The target is a DUF397 domain-containing protein from Actinomycetes.

Target sequence: MASGSSDPAELIWRKSSASVGGECVEVAFGPNLVYVRDSNDENGPVLRFSRPDWVAFIAGVRLGEFDWPKTNSG

Starting antibody Fv, with heavy (HC) and light (LC) chains each numbered sequentially: VH: QVQLVQSGAEVKKPGASVKVSCKASGYIFTNYYLHWVRQAPGQRPEWMGWINTLDGSAKYSQKFQDRVNLTRDTSASTVFMELINLRFEDTAIYYCIRLSEDGPWGQGTLVTVSS VL: EIVLTQSPLSLPVTLGQPASISCRSSQDLLNSQGNTYLNWFQQRPGQSPRRLIDKVSNRDSGVPDRFSGSGSGTDFTLRISRVEAEDIGVYYCMQSTQRPFTFGQGTRLEIK

This is the structural model for those sequences.
């Protein structure tokens, strides 16, 4: 049966242990979706991604594809 | 399938304490808050508090905050509710609850306080 | 804390007929994100409560379409379009807009 709700209100938001400040990207994992928000804007927009899209994004992160450009003037 | 299975019924004297366990299965334990609610005979449910199962922090209703403690053991996917200094009015069925998406209530744990 | 007042507290109905339960909140339940966390629970005799409706009107998985919720602000309604025998029990509204979370008194639905 399909769920009638996609609201992350009861999900636990996590941030990376690499974040040393209070400002960070936060992620919550539902059964079908991954939710992303800005920790400084808990009342702001919540992005929603499918599990396959999230897995692909994390794979790209591990490959360094989203690293901040060091010398890119582009 | 999501399940919350609680420890068995308890009989306690006034002034004692009780610790009720709630074991979760069928989902990723650290992705969801767990709540505790009690229901005295013939009365509406009463929210006691919730616990962040990932970091172990908890928040309590003001009525209970001096007497209730919520903890968890992530390796056992289990939450514990301890209520101290029991009174006769604490006689109730205590439930652990996952409120999100088809979230079950646990089967309930009857705590009876009698002298 | 937010007080939820249900009416009626006892609701005898004839099988196959509609039933309607009201819940009134002491405060507006709309939060700053535009969500209204008013829920409906069913407690069958001898069982734990089960959520039927999330956020005013969203039926949970497995809940029959004869159950519907509506309302806004402080006034909310649960409707059963055609009561069946398995609908016997106590119905509670509950708010989780702000802590502490609170429940209505309950409405006992019974077949007359």
């Amino acid at each position: 049966m399909a769920s009638g709700s996609s609201d992350p209100a009861e999900l636990i938001w996590r941030k990376s242990s690499a974040s040393v400040g209070g400002e960070c990207v936060e992620v919550a994992f539902g059964p079908n979706l991954v939710y992303v928000r800005d920790s400084n804007d808990e009342n702001g927009p919540v992005l929603r991604f499918s599990r396959p899209d999230w897995v692909a994004f994390i794979a790209g992160v591990r490959l360094g594809e989203f690293d901040w450009p060091k010398t890119n003037s582009g | 399938q999501v399940q919350l299975v609680q420890s068995g019924a308890e009989v306690k004297k006034p002034g004692a304490s009780v610790k009720v366990s709630c074991k979760a299965s069928g989902y990723i334990f650290t992705n969801y808050y767990l709540h505790w609610v009690r229901q005295a005979p013939g009365q509406r449910p009463e929210w006691m508090g919730w616990i962040n199962t990932l970091d172990g922090s908890a928040k309590y209703s003001q009525k209970f905050q001096d007497r209730v403690n919520l903890t968890r053991d992530t390796s056992a996917s289990t939450v514990f509710m301890e209520l101290i200094n029991l009174r006769f009015e604490d006689t109730a069925i205590y439930y652990c609850i996952r409120l999100s998406e088809d979230g079950p209530w646990g089967q309930g744990t009857l705590v009876t306080v009698s002298s | 804390e937010i007080v939820l007042t249900q009416s009626p507290l006892s609701l005898p109905v004839t099988l196959g007929q509609p039933a309607s339960i009201s819940c009134r909140s002491s405060q507006d339940l709309l939060n700053s994100q535009g969500n209204t966390y008013l829920n409906w629970f069913q407690q069958r005799p001898g069982q734990s409560p089960r959520r039927l409706i999330d956020k005013v009107s969203n039926r949970d998985s497995g809940v029959p379409d004869r159950f519907s919720g509506s309302g806004s602000g402080t006034d909310f309604t649960l409707r059963i379009s055609r009561v069946e025998a398995e609908d016997i029990g106590v119905y509670y509204c509950m708010q989780s807009t702000q802590r502490p979370f609170t429940f209505g008194q309950g409405t006992r639905l019974e077949i007359k």

All structures and binding changes described here are computed predictions, unconfirmed by measurement.

What happens when HC N31I and LC N58Y enter the starting design?

Prediction: The pair is disfavored by the calculation. HC Ile31 keeps the backbone hydrogen bond with target Ile12 and lies against target Phe29, Gly30 and Pro31, but cannot hydrogen-bond to target Arg14 as asparagine does. Neighboring HC Thr30 also loses that arginine. LC position 58 makes no lasting contact either way, so the lost bonds are the likelier cause.

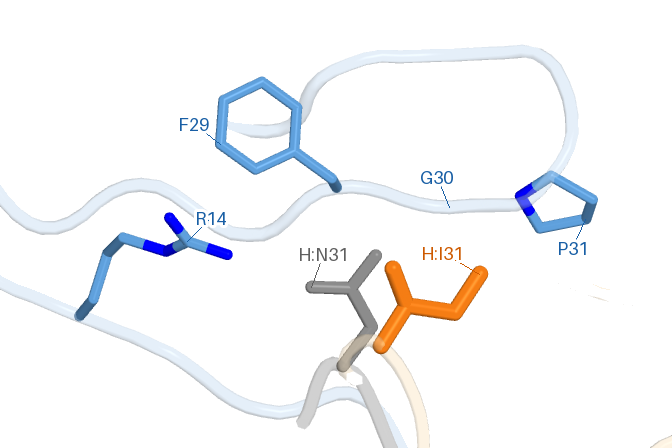
HC N31I beside target Arg14, Phe29, Gly30 and Pro31, with the old side chain gray, the new one orange and target residues blue. These views use one predicted model apiece and draw its polar contacts as dashes; only those that persist from model to model count as bonds in the text.

How does the starting design respond to HC N31E with LC Q33N?

Prediction: The modelled interface deteriorates sharply. Originally, HC Asn31 hydrogen-bonds to target Arg14, and LC Gln33 to the backbone of target Asn43. Glutamate might seem a natural partner for arginine, but this mutant cannot be placed reliably on the target, so its contacts are unknown.

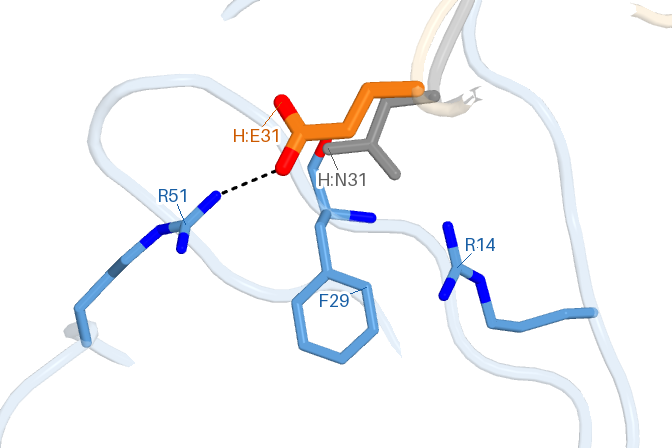
HC N31E with target Arg14, Phe29 and Arg51.

What about combining HC N52W, LC Q33L and LC S61V?

Prediction: These substitutions are predicted to impair binding greatly. They replace HC Asn52 against target Ile12, LC Gln33 at target Asn43, and LC Ser61, which grazes the target's N-terminus. Tryptophan adds bulk and leucine lacks a hydrogen-bonding side chain, but without a dependable structure neither can be blamed.

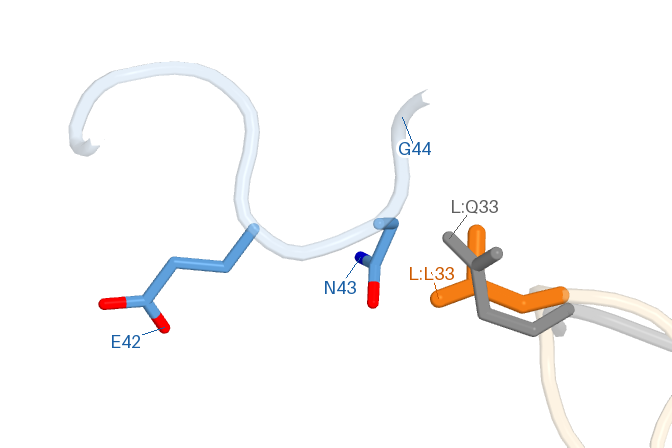
LC Q33L, overlaid on the earlier design's pose, near target Glu42, Asn43 and Gly44.

Where do HC N52D and LC S32N lead?

Prediction: The calculation strongly disfavors them, and no binding arrangement emerges with confidence. LC Ser32 originally only brushes target Asn43, while HC Asn52 rests against target Ile12. A charge beside that hydrophobic side chain could be costly, though this is conjecture.

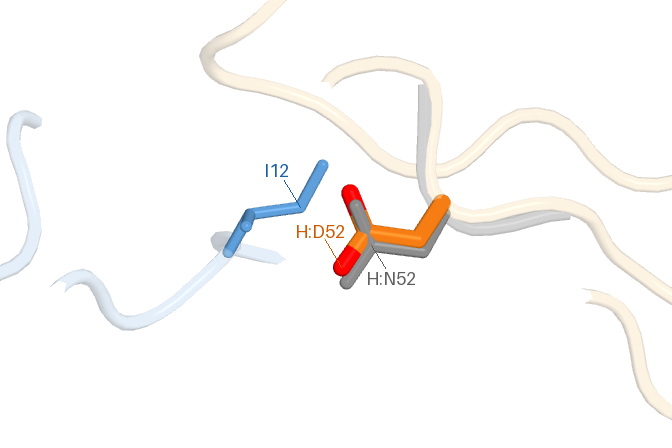
HC N52D, overlaid on the earlier design's pose, beside target Ile12.

What follows from HC L54F and HC S100R?

Prediction: The modelled interface deteriorates, and the starting design remains the running best. HC Phe54 meets target Ile12 and Arg14 as leucine does, and HC Arg100 adds target Ala9 to serine's contact with target Glu10. However, the HC Thr30 backbone loses its bond to target Arg14, and LC Lys55 its packing against target Asp7. The larger side chains may disturb the surrounding fit.

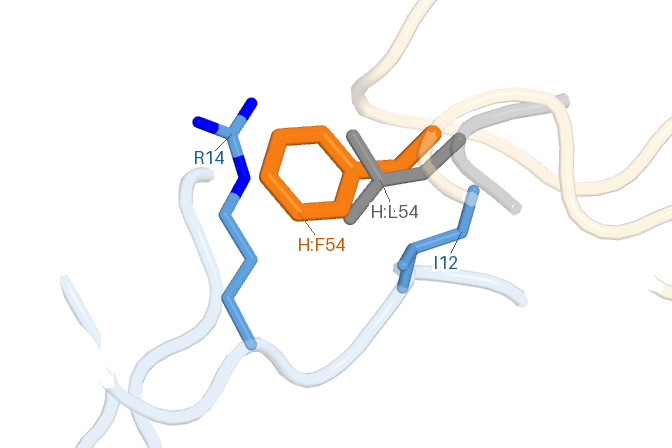
HC L54F with target Ile12 and Arg14.

How does a mutant carrying LC Y37D and LC F101L fare?

Prediction: It is favored by the calculation and becomes the running best. The local contacts do not explain why. LC Asp37 gives up tyrosine's hydrogen bond to target Asp7 and puts a like charge nearby, LC Lys55 loses its salt bridge to the same aspartate, and LC Leu101 drops a faint contact with target Glu10. Compensation may come from elsewhere, as HC Asn31 settles against target Phe29 and HC Glu101 hydrogen-bonds to target Ser6.

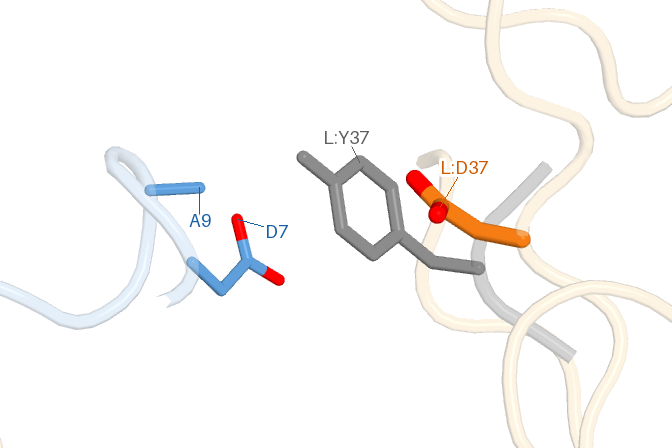
LC Y37D with target Asp7 and Ala9.

With both substitutions carried forward, what do HC N31Q, HC Y33M and LC S32M do?

Prediction: They are predicted to impair binding. Both HC positions keep their backbone pairing with the target, but HC Gln31 loses the hydrogen bonds to target Arg14 and Phe29, and HC Met33 lacks tyrosine's contact with target Leu11. LC position 32 still touches target Asn43. Glutamine's extra length may misplace its amide.

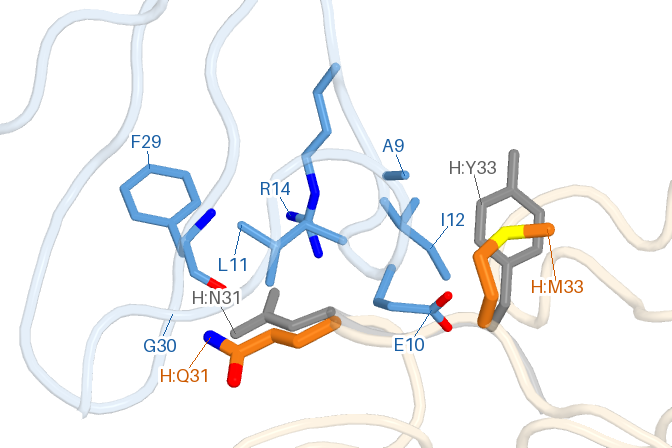
HC N31Q and HC Y33M with target residues including Glu10, Leu11, Ile12, Arg14 and Phe29.

What if HC L54F is paired with LC Q33N?

Prediction: This mutant is heavily disfavored by the calculation. In the running best, LC Gln33 hydrogen-bonds to the backbone of target Gly44, which the shorter asparagine scarcely reaches. HC Phe54 keeps leucine's partners, but the bond from the HC Thr30 backbone to target Arg14 again disappears. Either loss could contribute.

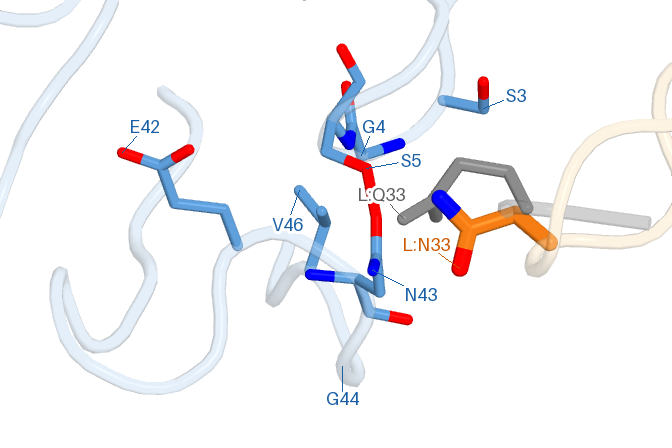
LC Q33N with target residues including Asn43, Gly44 and Val46.

What is the effect of HC T30Y, HC Y32Q and HC Y33F, all in one loop?

Prediction: Binding is predicted to suffer severely. The original residues hold target Arg14 and the stretch from target Glu10 to Ile12. The mutant has no trustworthy placement, so the effects of its substitutions cannot be separated.

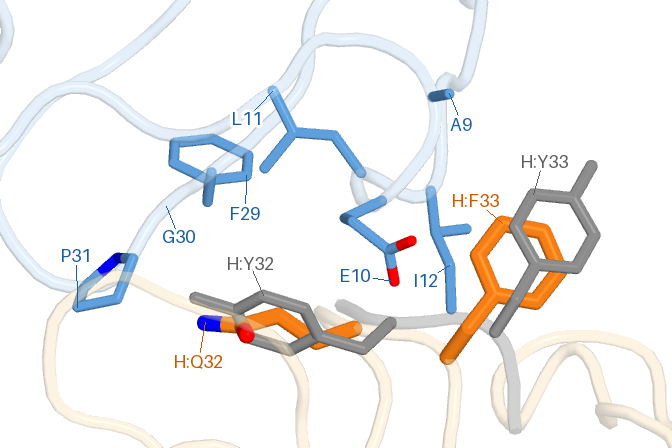
HC Y33F and HC Y32Q with target Ala9 to Ile12 and Phe29 to Pro31.

How do HC N31S, HC S100N and HC D102N compare with the running best?

Prediction: The modelled interface deteriorates greatly. HC Ser31 preserves asparagine's contacts except the bond to target Arg14. HC position 100 stays marginal, and HC position 102 still has no stable partner. Elsewhere, HC Tyr33 loses its backbone bond with target Glu10 and HC Glu101 leaves target Ser6, suggesting a wider disturbance.

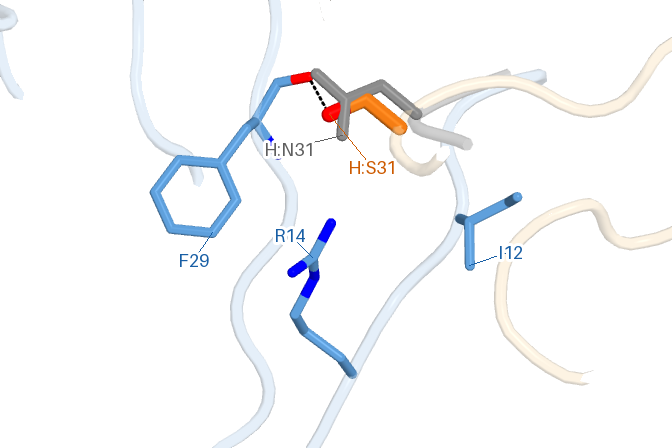
HC N31S with target Ile12, Arg14 and Phe29.

And if HC S100N comes with HC T53S and HC L54I?

Prediction: The calculation disfavors the combination. HC positions 53 and 54 keep their contacts, and HC Asn100 gains packing and a hydrogen bond to the backbone of target Asp7. Yet HC Thr30 loses its side-chain bond to target Arg14, and HC Tyr33 its backbone bond with target Glu10. These losses apparently outweigh the gain.

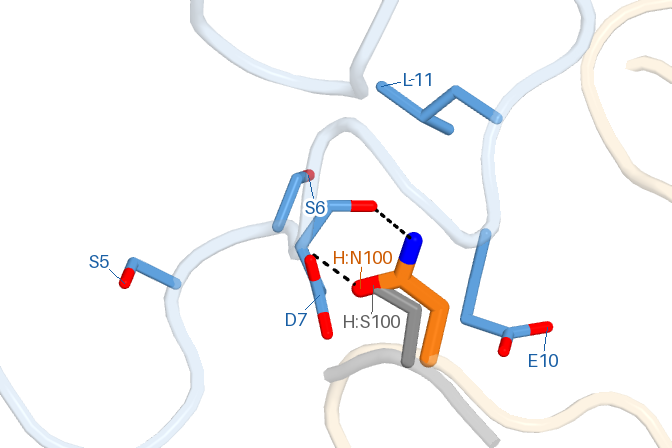
HC S100N with target Ser5, Ser6, Asp7, Glu10 and Leu11.

What comes of HC T30S, HC N52T and LC S61N?

Prediction: A large impairment of binding is predicted. HC Ser30 still bonds to target Arg14, HC Thr52 still meets target Ile12, and LC position 61 remains unengaged. HC Asn31 does lose target Phe29, and HC Glu101 its bond to target Ser6, but other packing is gained. The contacts hardly explain so large an effect.

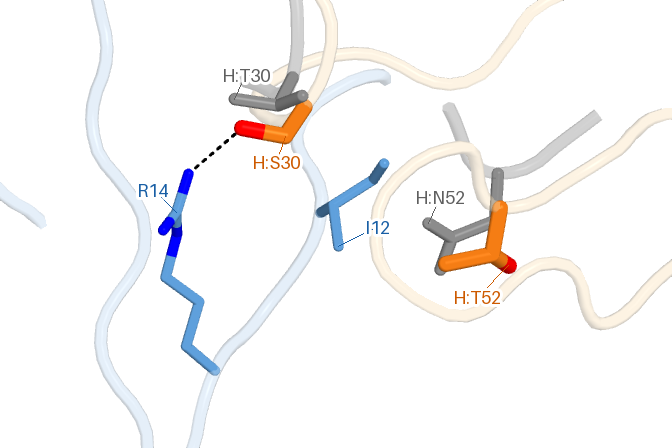
HC T30S and HC N52T with target Ile12 and Arg14.

Which way do HC N52I, HC E101R and LC N35Y move the design?

Prediction: They are strongly disfavored by the calculation. Beforehand, HC Asn52 touches target Ile12, HC Glu101 engages target Ser6 and Pro31, and LC Asn35 has no regular partner. The charge reversal or the branched isoleucine could be disruptive, but the mutant's position is too uncertain to tell.

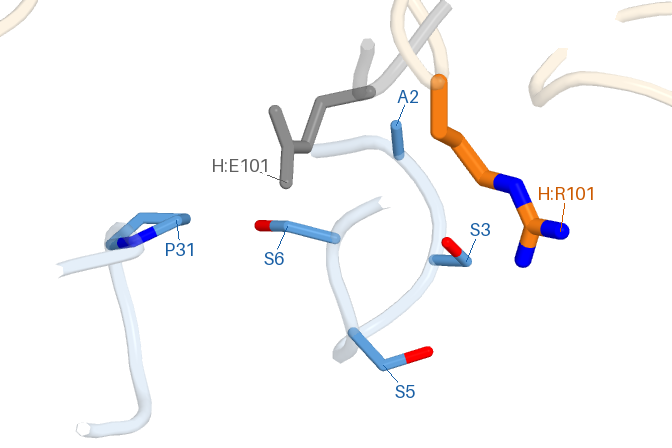
HC E101R, overlaid on the earlier design's pose, with target residues including Ser5, Ser6 and Pro31.

What happens with HC Y32I, HC S100L and LC Q33Y?

Prediction: They are predicted to improve binding, and this mutant becomes the running best. The antibody shifts on the target. HC Ile32 only skims target Leu11, where tyrosine packs, while HC Leu100 now covers target Leu11 and Pro31. LC Tyr33 trades glutamine's bond to target Gly44 for packing across target Asp7, Pro8, Ala9 and Val46. LC Asn31 and LC Asn35 gain hydrogen bonds to target Asp7, although HC bonds to target Phe29 and Ser6 disappear. Covering more nonpolar surface plausibly helps, but no substitution can take sole credit.

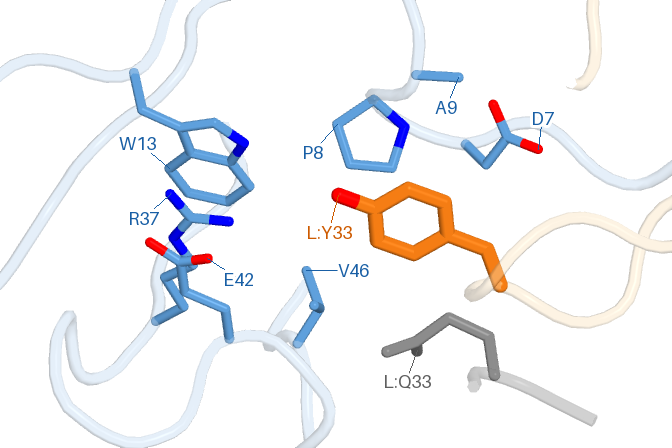
LC Q33Y with target residues including Asp7, Pro8, Ala9 and Val46.

On this new background, what do HC N31I, HC L54E and LC N31H bring?

Prediction: The modelled interface deteriorates severely, and the antibody shifts again. HC Glu54 forms a salt bridge with target Arg14, but HC Ile31 exchanges its position's bond to that arginine for more packing. LC His31 lacks asparagine's bond to target Asp7, and LC Tyr33 slips off target Asp7 and Ala9. The new charge pair seemingly cannot repay these losses.

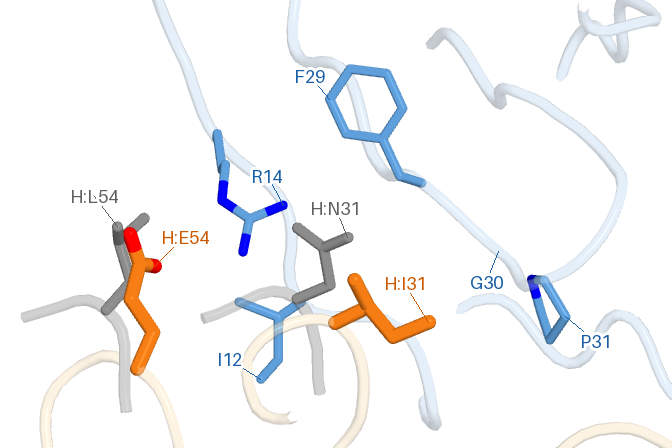
HC N31I and HC L54E with target Ile12, Arg14, Phe29, Gly30 and Pro31.

Which design, then, is best overall? It carries HC Y32I, HC S100L, LC Q33Y, LC Y37D and LC F101L. The calculation favors it over the start, and its interface is modelled with moderate confidence.

Final sequence: VH: QVQLVQSGAEVKKPGASVKVSCKASGYIFTNIYLHWVRQAPGQRPEWMGWINTLDGSAKYSQKFQDRVNLTRDTSASTVFMELINLRFEDTAIYYCIRLLEDGPWGQGTLVTVSS VL: EIVLTQSPLSLPVTLGQPASISCRSSQDLLNSYGNTDLNWFQQRPGQSPRRLIDKVSNRDSGVPDRFSGSGSGTDFTLRISRVEAEDIGVYYCMQSTQRPLTFGQGTRLEIK

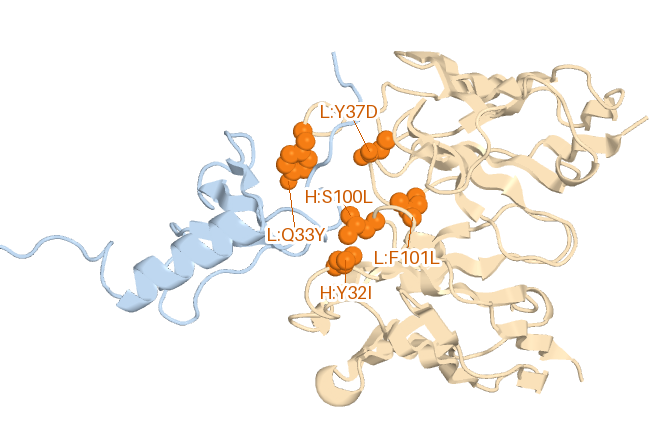
The whole final complex, with the target pale blue, the binder pale orange and side chains that differ from the start as orange spheres.

So what does this target want from a binder? The predictions favor an HC that follows the target's loop from Glu10 to Arg14. HC Asn31 and HC Tyr33 pair with its backbone, the small polar side chains of HC Thr30 and HC Asn31 hold target Arg14, and HC Asn52 and HC Leu54 flank target Ile12. Target Glu10 takes a hydrogen bond from HC His35, packing from HC Leu99 and a salt bridge from LC Arg99.

Around this core, the predictions favor a combination: hydrophobic HC Leu100 over target Leu11 and Pro31, aromatic LC Tyr33 over target Pro8, Ala9 and Val46, and the neutral amides of LC Asn31 and LC Asn35 at target Asp7.

They argue against giving up hydrogen bonds to target Arg14 or the target Glu10 backbone, even for new contacts. Every mutant replacing HC Asn31, HC Asn52 or HC Leu54 is disfavored, so these residues look best retained, although none is ever changed alone.